# Reshaping a minibinder against a TfoX domain

We begin with a minibinder of 65 residues in three helices, set against a bacterial TfoX N-terminal domain-containing protein. Its third helix makes most of the contact, with help from the other two.

Here is the target: MAVSDAFRDYVVEQLAGLGAVTVRRMFGGAGLYHDGLFFGVLDDDEVFFRVDDATRPRYEARGARPFAPMANEAPMRGYYLVPAEVLEDRDALTAWAREAVEAARAARTVRRPGARRKRRR

And here is our starting design: KKKKKKKEEQKKREWPIVKELVEESGGDEEKYEEAKKELERRGFSEDAKPMLPMIFNQYLFEHNQ

The predicted pose of the binder on its target:
């Protein structure tokens, strides 16, 4: 597993202001959940949060990179590295995590789905 | 150095299947729930289960514009 127990525990403690966080192992990393929503990733003792168009510029302005779990595929640009200075500041981390959870929730809640894949059985 | 080569090989095998299920869902929540059940029925590892919401959220990011 690429994420140490100590780092996982540290991140969960830093996220105490968010409320309950569930961590699930995922191939050398872990997924972070709050309120049943997957909102972040732990990998190589780094943290990546879900972004949307409103929040992504803040990550990019700090030079954060998108998460790239597969070497031969494009990065997953819906997730960006949380800068170390944010991770170390519980209040900032909580604010960024709330935004990540909300981005995940909003993406799923924007549903009055014009999608054509509804079945008609 | 020590790697996650063994887990990496399993990830490489299971990743495209999860990605295809997400793509087939078209972002539809009902189809996403069916994909969750399909992964369980096919006996995917516990490590593969968080890949589904991760990839689905990425799909929504790409297609909700």
């Amino acid at each position: 597993m690429a994420v140490s127990d100590a780092f996982r525990d540290y991140v969960v403690e830093q996220l105490a202001g968010l409320g309950a966080v569930t961590v699930r192992r995922m191939f050398g990393g872990a997924g972070l959940y709050h309120d049943g929503l997957f909102f972040g990733v732990l990998d190589d003792d780094e943290v990546f949060f879900r972004v949307d168009d409103a929040t992504r510029p803040r990550y990019e302005a700090r030079g954060a990179r998108p998460f790239a779990p597969m070497a031969n595929e494009a990065p997953m640009r819906g997730y960006y590295l949380v800068p170390a200075e944010v991770l170390e500041d519980r209040d900032a981390l909580t604010a960024w995590a709330r935004e990540a959870v909300e981005a995940a929730r909003a993406a799923r809640t924007v549903r009055r789905p014009g999608a054509r894949r509804k079945r008609r059985r | 150095k020590k790697k996650k080569k063994k887990k990496e090989e399993q990830k490489k095998r299971e990743w495209p299947i999860v990605k295809e299920l997400v793509e087939e869902s078209g972002g539809d929540e009902e189809k996403y729930e069916e994909a969750k059940k399909e992964l369980e029925r096919r006996g995917f590892s516990e490590d593969a289960k968080p890949m589904l919401p991760m990839i689905f959220n990425q799909y929504l990011f790409e297609h909700n514009q």

On helix 3, binder D47, P50 and M51 lie along the target stretch from R24 to F27. Binder M54 sits among the target's M26, F38, F67, M76 and Y79, and binder F56 and L60 reach target R108. Helix 1 covers target F27, P69, M70 and E73, while E29 on helix 2 forms a salt bridge with R108.

Every structure and binding effect we discuss comes from prediction, and none has been measured. Each round starts from the running best and is compared with it.

## Round 1: P50T and I55L

Both substitutions fall in helix 3, where P50 rests against target R24 and M26, and I55 just grazes target M76. The pair ranks better and becomes the running best.

T50 keeps proline's contacts and adds a hydrogen bond to the backbone of target R25. L55 settles against M76, though binder A48 eases away from target F27. The hydrogen bond or the closer packing could explain the gain, and we cannot separate them here.

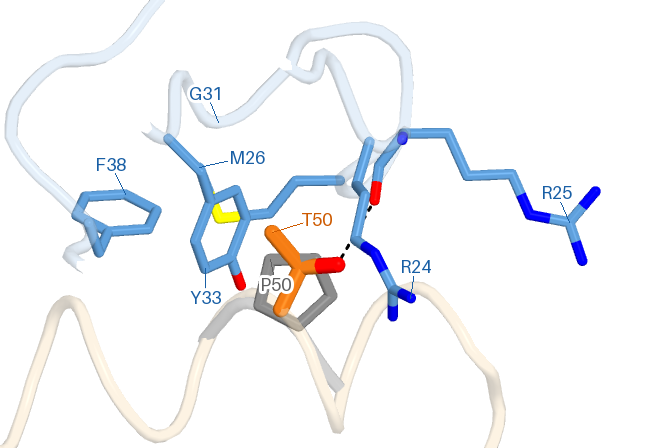
P50T, with the old side chain in gray, the new one in orange, and target residues including R24, R25 and M26 in blue. These views use one predicted model apiece and draw its polar contacts as dashes; some don't hold up in repeat predictions, and the text doesn't count them.

## Round 2: Y32Q

On helix 2, Y32 makes only glancing contact with target R108. With glutamine there, predicted binding is much weaker, so tyrosine stays.

Q32 has no lasting target partner. Elsewhere, binder D47 loses its salt bridge to target R25 and binder M54 leaves target V41, although binder F61 gains target R56. Perhaps the tyrosine ring helps hold the binder's helices in position.

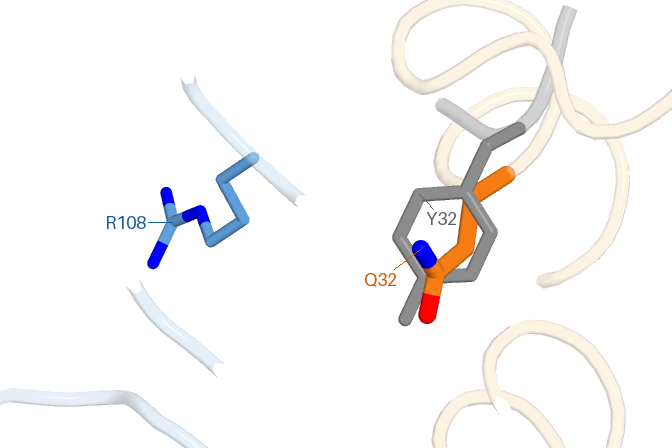
Y32Q beside target R108.

## Round 3: T50L

Now leucine replaces the threonine that touches target R24 and M26 and hydrogen bonds to the R25 backbone. This design scores far below the running best.

L50 retains only R24, while binder D47 parts from R25 and binder M51 from M26. Leucine has no hydroxyl to offer, and its extra bulk probably pushes this part of the helix off the target strand.

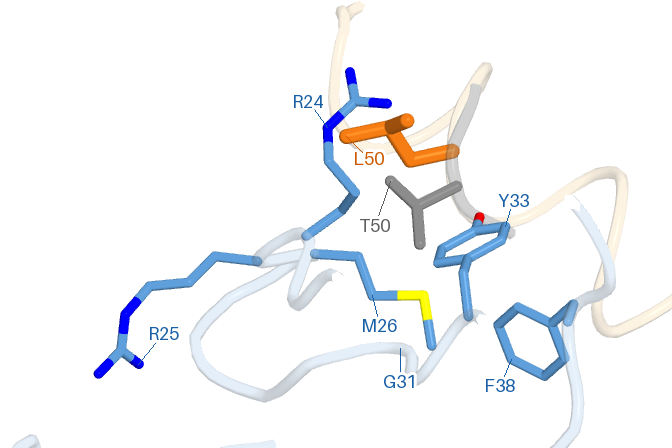
T50L with target R24, R25, M26, Y33 and F38.

## Round 4: T50F and N64K

The same threonine, against target R24 to M26, becomes phenylalanine, and N64, a loop residue without a regular target partner, becomes lysine. The result is a far poorer predicted binder, and neither substitution is kept.

The binder cannot be placed reliably, so we have no new contacts to read. Crowding at position 50 would agree with the leucine result, but N64K may contribute.

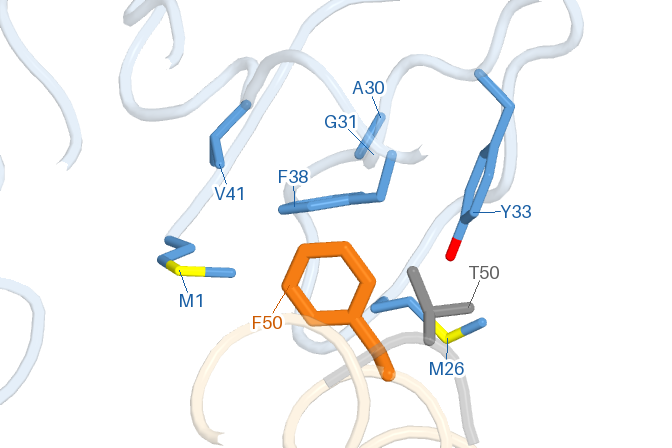
T50F with target M26, G31, Y33, F38 and V41.

## Round 5: D47V

Early in helix 3, D47 lies against target R25, M26 and F27, forming a salt bridge with R25 and a hydrogen bond to the F27 backbone. Valine in its place ranks far worse.

V47 holds none of these contacts, and binder T50 loses its hydrogen bond. Binder K49 now meets target Y33 and R24, the latter a like charge. The aspartate seems to keep this end of the helix in register, through polar contacts that valine cannot make.

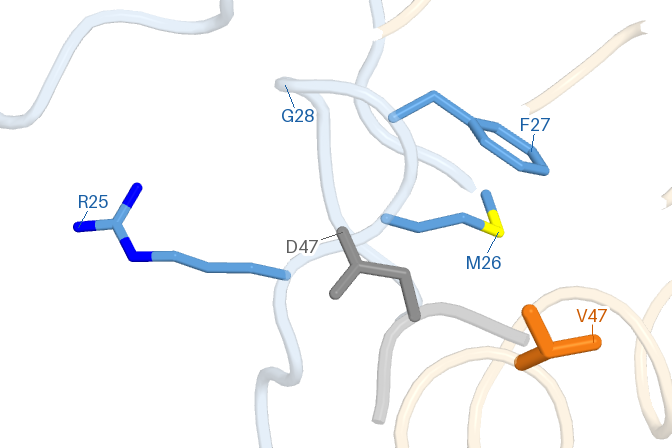
D47V near target R25, M26, F27 and G28.

## Round 6: E29I and F56W

Both original residues touch target R108, E29 through a salt bridge from helix 2 and F56 through packing from helix 3. With isoleucine and tryptophan, predicted binding is sharply reduced, and we keep the originals.

Neither newcomer stays in contact with the target. Letting go of R108 is the likely cost, though we cannot say which substitution matters more.

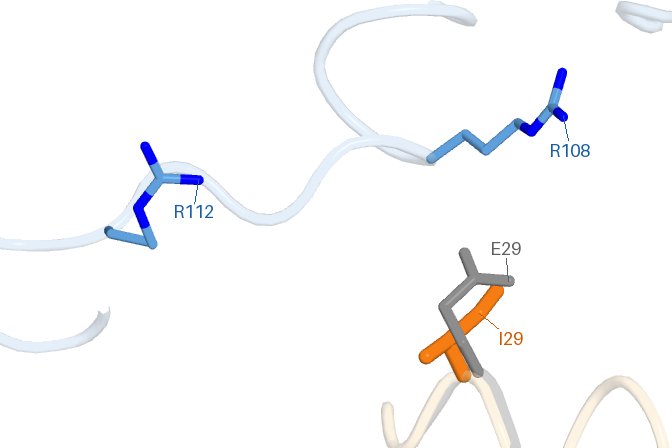
E29I with target R108 and R112.

## Round 7: L55F

Next, the helix 3 leucine resting on target M76 becomes phenylalanine. The design ranks far worse, so L55 remains.

F55 still reaches M76, but binder D47 loses its packing and salt bridge with target R25. A large, rigid ring may shift the helix in a way that leucine and isoleucine do not.

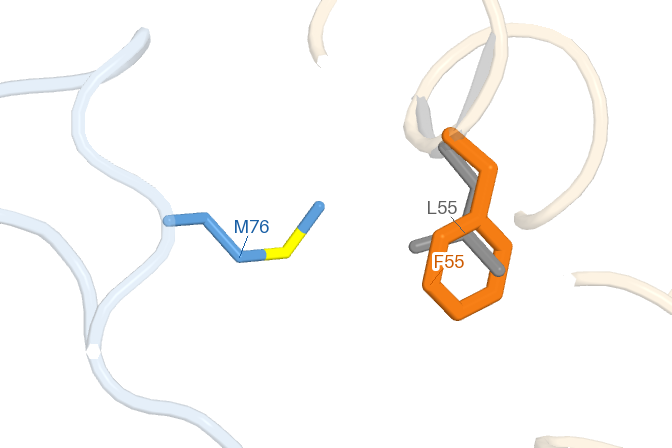
L55F beside target M76.

## Round 8: A48Q

A48, on helix 3, only brushes target F27 in the running best. When it becomes glutamine, predicted binding is much weaker.

Q48 makes the same faint contact, while its neighbor D47 stops packing against target R25. These modest changes hardly explain so large a drop, though there may be little room for a longer side chain.

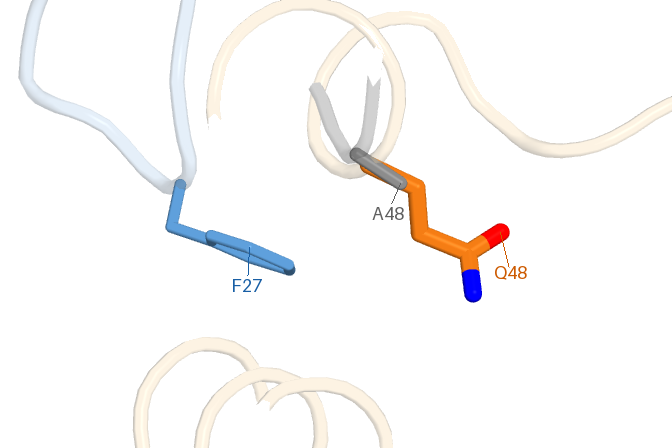
A48Q next to target F27.

## Round 9: A48Y

That same alanine at the edge of target F27 now becomes tyrosine. This variant scores far below the running best.

No dependable arrangement of the complex emerges. Taken with glutamine, tyrosine suggests that position 48 needs to stay small, however little alanine touches the target.

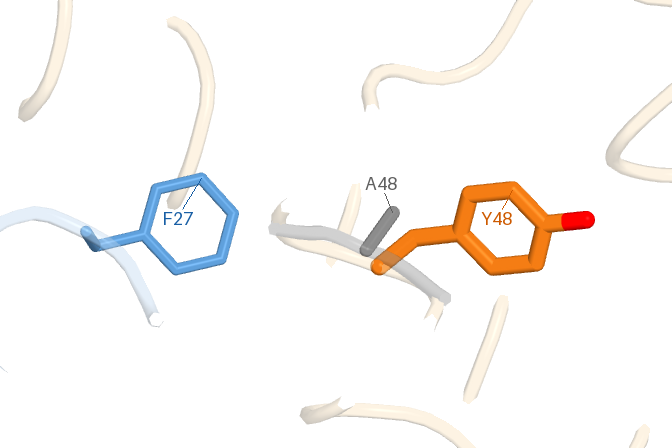
A48Y with target F27.

## Round 10: D47Q

We return to the aspartate that pairs with target R25 and bonds to the F27 backbone, this time substituting glutamine. Predicted binding is greatly reduced.

Q47 still touches target M26 and F27 but makes neither polar interaction, and binder W15 slips off target M76. Since valine also fares poorly, the site appears to favor aspartate's short reach and negative charge.

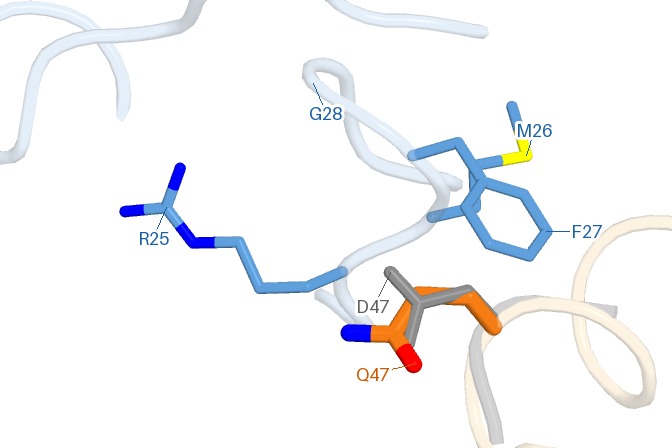
D47Q among target R25, M26, F27 and G28.

## Round 11: M51K

M51 on helix 3 lies against the hydrophobic side chains of target M26 and F27. Lysine here makes a far poorer predicted binder.

The modelled placement is too uncertain to give contacts. Lysine is long and flexible like methionine, so the likely trouble is its charge, which is costly to bury against a greasy surface.

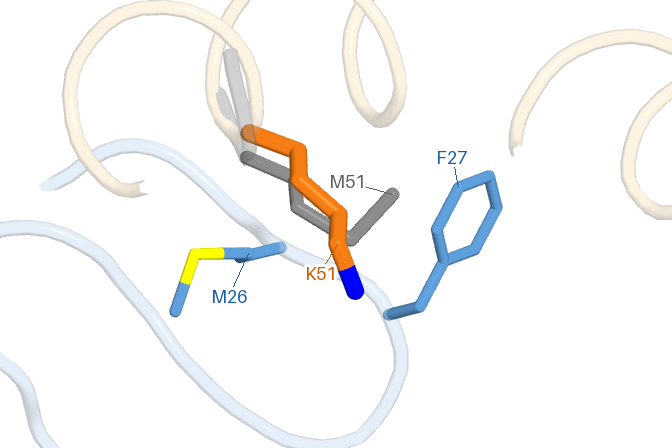
M51K beside target M26 and F27.

## Round 12: G26Q and D47Q

Glutamine replaces both the binder's G26, in a loop with no consistent target contact, and D47, the partner of target R25, M26 and F27. The combination ranks far worse and is dropped.

Q26 finds no partner, and Q47 again lacks the salt bridge and hydrogen bond. D47Q alone is enough for a large loss, so we learn only that G26Q does not rescue it.

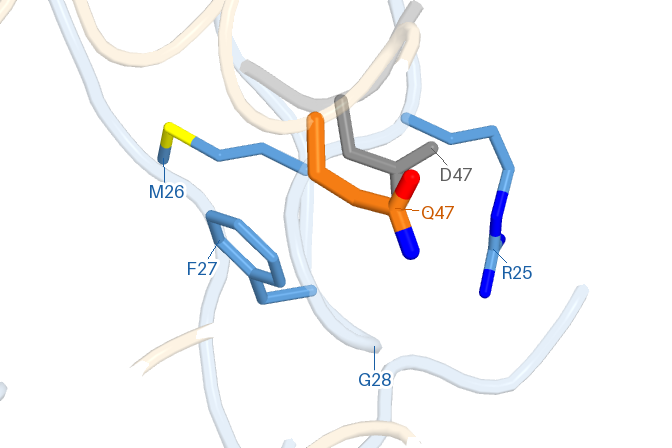
D47Q with the target stretch from R25 to G28.

## Round 13: P53D

In the middle of helix 3, P53 sits against target Y33 and F38. With aspartate there, predicted binding is improved, and P53D joins P50T and I55L in the running best.

D53 keeps both aromatic neighbors and adds a hydrogen bond to Y33. Binder K12 gains target M70, while binder N57 loses its bond to the F38 backbone. The new hydrogen bond plausibly helps, and so might removing a proline from within a helix.

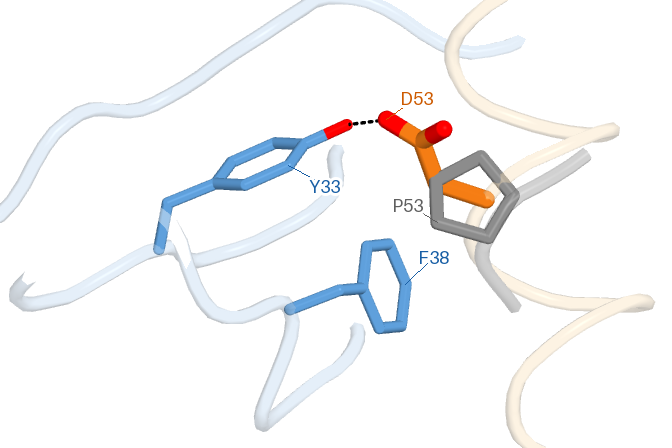
P53D with target Y33 and F38.

## Round 14: M54Q

The next residue, M54, nestles among target M26, F38, V41, F67, M76 and Y79. Changing it to glutamine gives weaker predicted binding, so methionine stays.

Q54 preserves the backbone hydrogen bond to Y79 and much of the packing, but loses F67 and M76, and binder K12 leaves target M70. A polar amide probably suits this hydrophobic pocket less well.

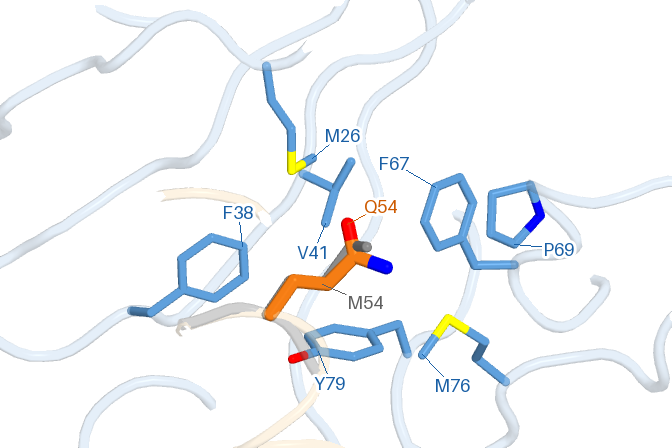
M54Q amid target M26, F38, V41, F67, M76 and Y79.

## Round 15: K7E and W15Y

Over on helix 1, K7 touches target F27, and W15 covers target P69, M70 and E73. With glutamate and tyrosine, predicted binding is essentially unchanged, and the running best stands.

E7 keeps F27 and adds a salt bridge to target R25. Y15 hydrogen bonds to E73 but gives up P69, and binder K12 loses M70. The polar gains may simply offset the lost packing.

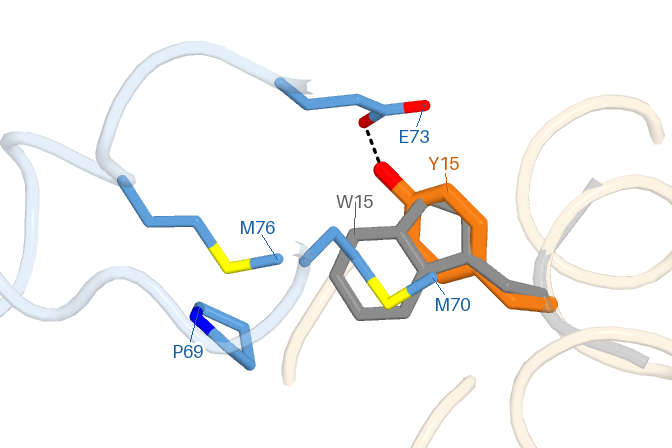
W15Y near target P69, M70, E73 and M76.

## Round 16: E46D and Q58E

Back on helix 3, E46 skims target R25, while Q58 touches target M76 and bonds to the backbone of G78. Aspartate at 46 with glutamate at 58 ranks about level with the running best and is not carried forward.

D46 remains marginal. E58 keeps glutamine's contacts and adds a hydrogen bond to the backbone of target R77. These similar side chains seem to do much the same job as the originals.

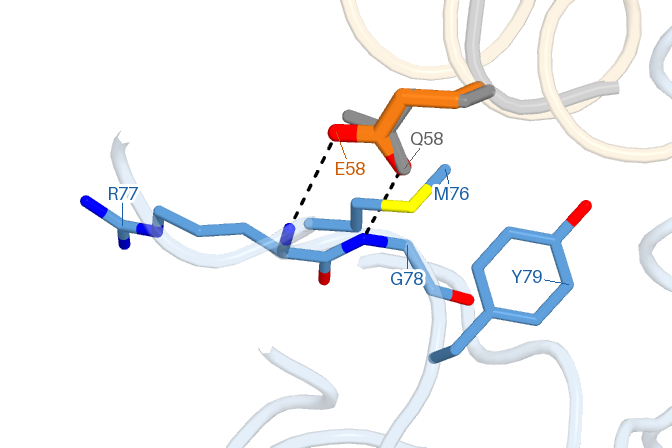
Q58E with target M76, R77, G78 and Y79.

## Round 17: F61Y

Late in helix 3, F61 leans on target R77 and G78. Tyrosine scores about the same, and phenylalanine is retained.

Y61 keeps those contacts, extends to target R50, V51 and D52, and hydrogen bonds to target R56. The contacts do not explain the flat result, although the hydroxyl may only be trading water for a protein partner.

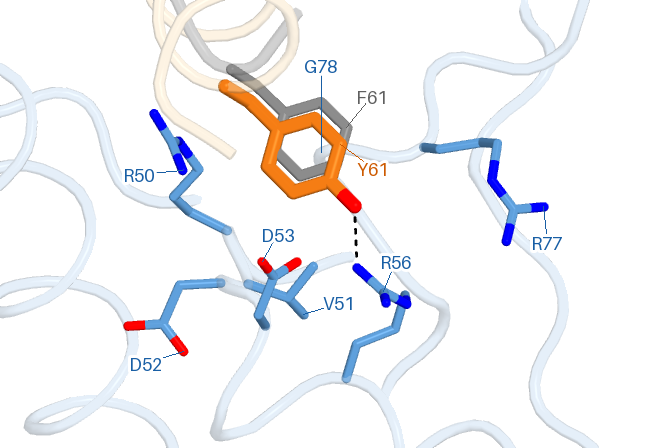
F61Y among target R50, V51, D52, R56, R77 and G78.

## Round 18: K12R and L60V

K12 on helix 1 touches target M70, and L60 on helix 3 spans target A107 and R108. With arginine and valine, the design ranks worse and is set aside.

R12 has only slight contact with M70, and the shorter V60 reaches A107 but not R108. Either loss of packing could be responsible.

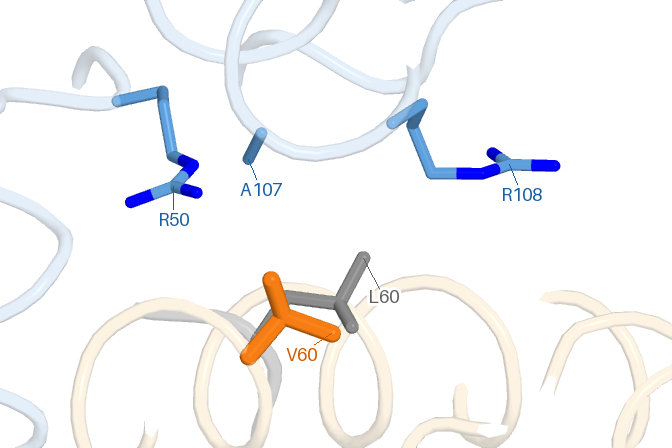
L60V with target R50, A107 and R108.

## Round 19: F56Y

Here a hydroxyl is added to F56, the helix 3 ring lying against target R108. Predicted binding is about unchanged, so F56 stays.

Y56 makes the same contact, which suggests that either ring fits. Tryptophan loses that contact, but we have seen it only alongside E29I.

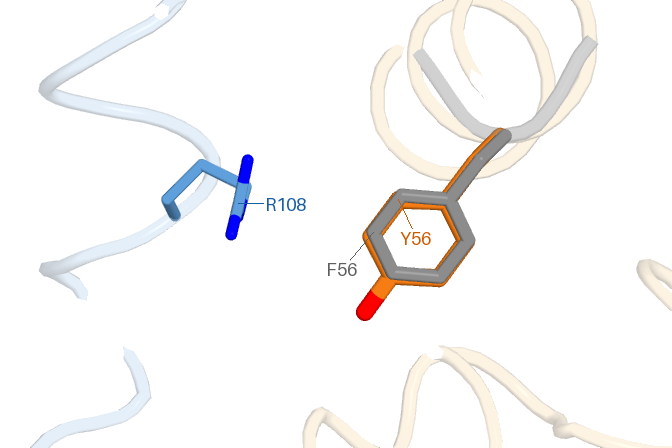
F56Y beside target R108.

## The design with P50T, I55L and P53D

The overall best comes from round 13. It ranks far better than the starting design, and its interface is predicted with confidence.

Here is its sequence: KKKKKKKEEQKKREWPIVKELVEESGGDEEKYEEAKKELERRGFSEDAKTMLDMLFNQYLFEHNQ

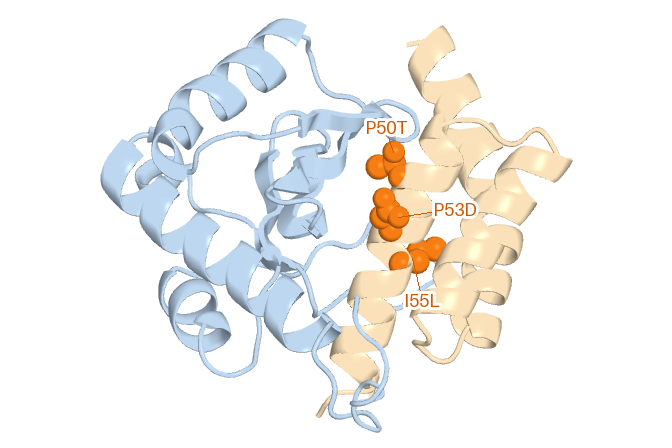
The whole final complex, with the target in pale blue, the binder in pale orange, and side chains that differ from the start as orange spheres.

So what does this target want from a binder? The predictions favor a helix that combines short polar side chains with hydrophobic packing. Binder D47 and T50 hydrogen bond to the target backbone at F27 and R25, and binder D53 bonds to target Y33. D47's salt bridge to R25 is absent from the final model, so its fit may matter as much as its charge.

For packing, they favor methionine at binder position 51, against target M26 and F27, and at 54, in the pocket around target F38 and Y79. Binder L55 covers target M76, and binder E29, L60 and a phenylalanine or tyrosine at 56 surround target R108. Extra polar contacts from binder positions 7, 15, 58 and 61 bring no clear gain in the combinations tried.

The predictions argue against added bulk at binder positions 48, 50 and 55, lysine at 51 and glutamine at 54. They also disfavor giving up D47, the contacts with target R108, or the binder's Y32, which seems to matter even from the fringe of the interface.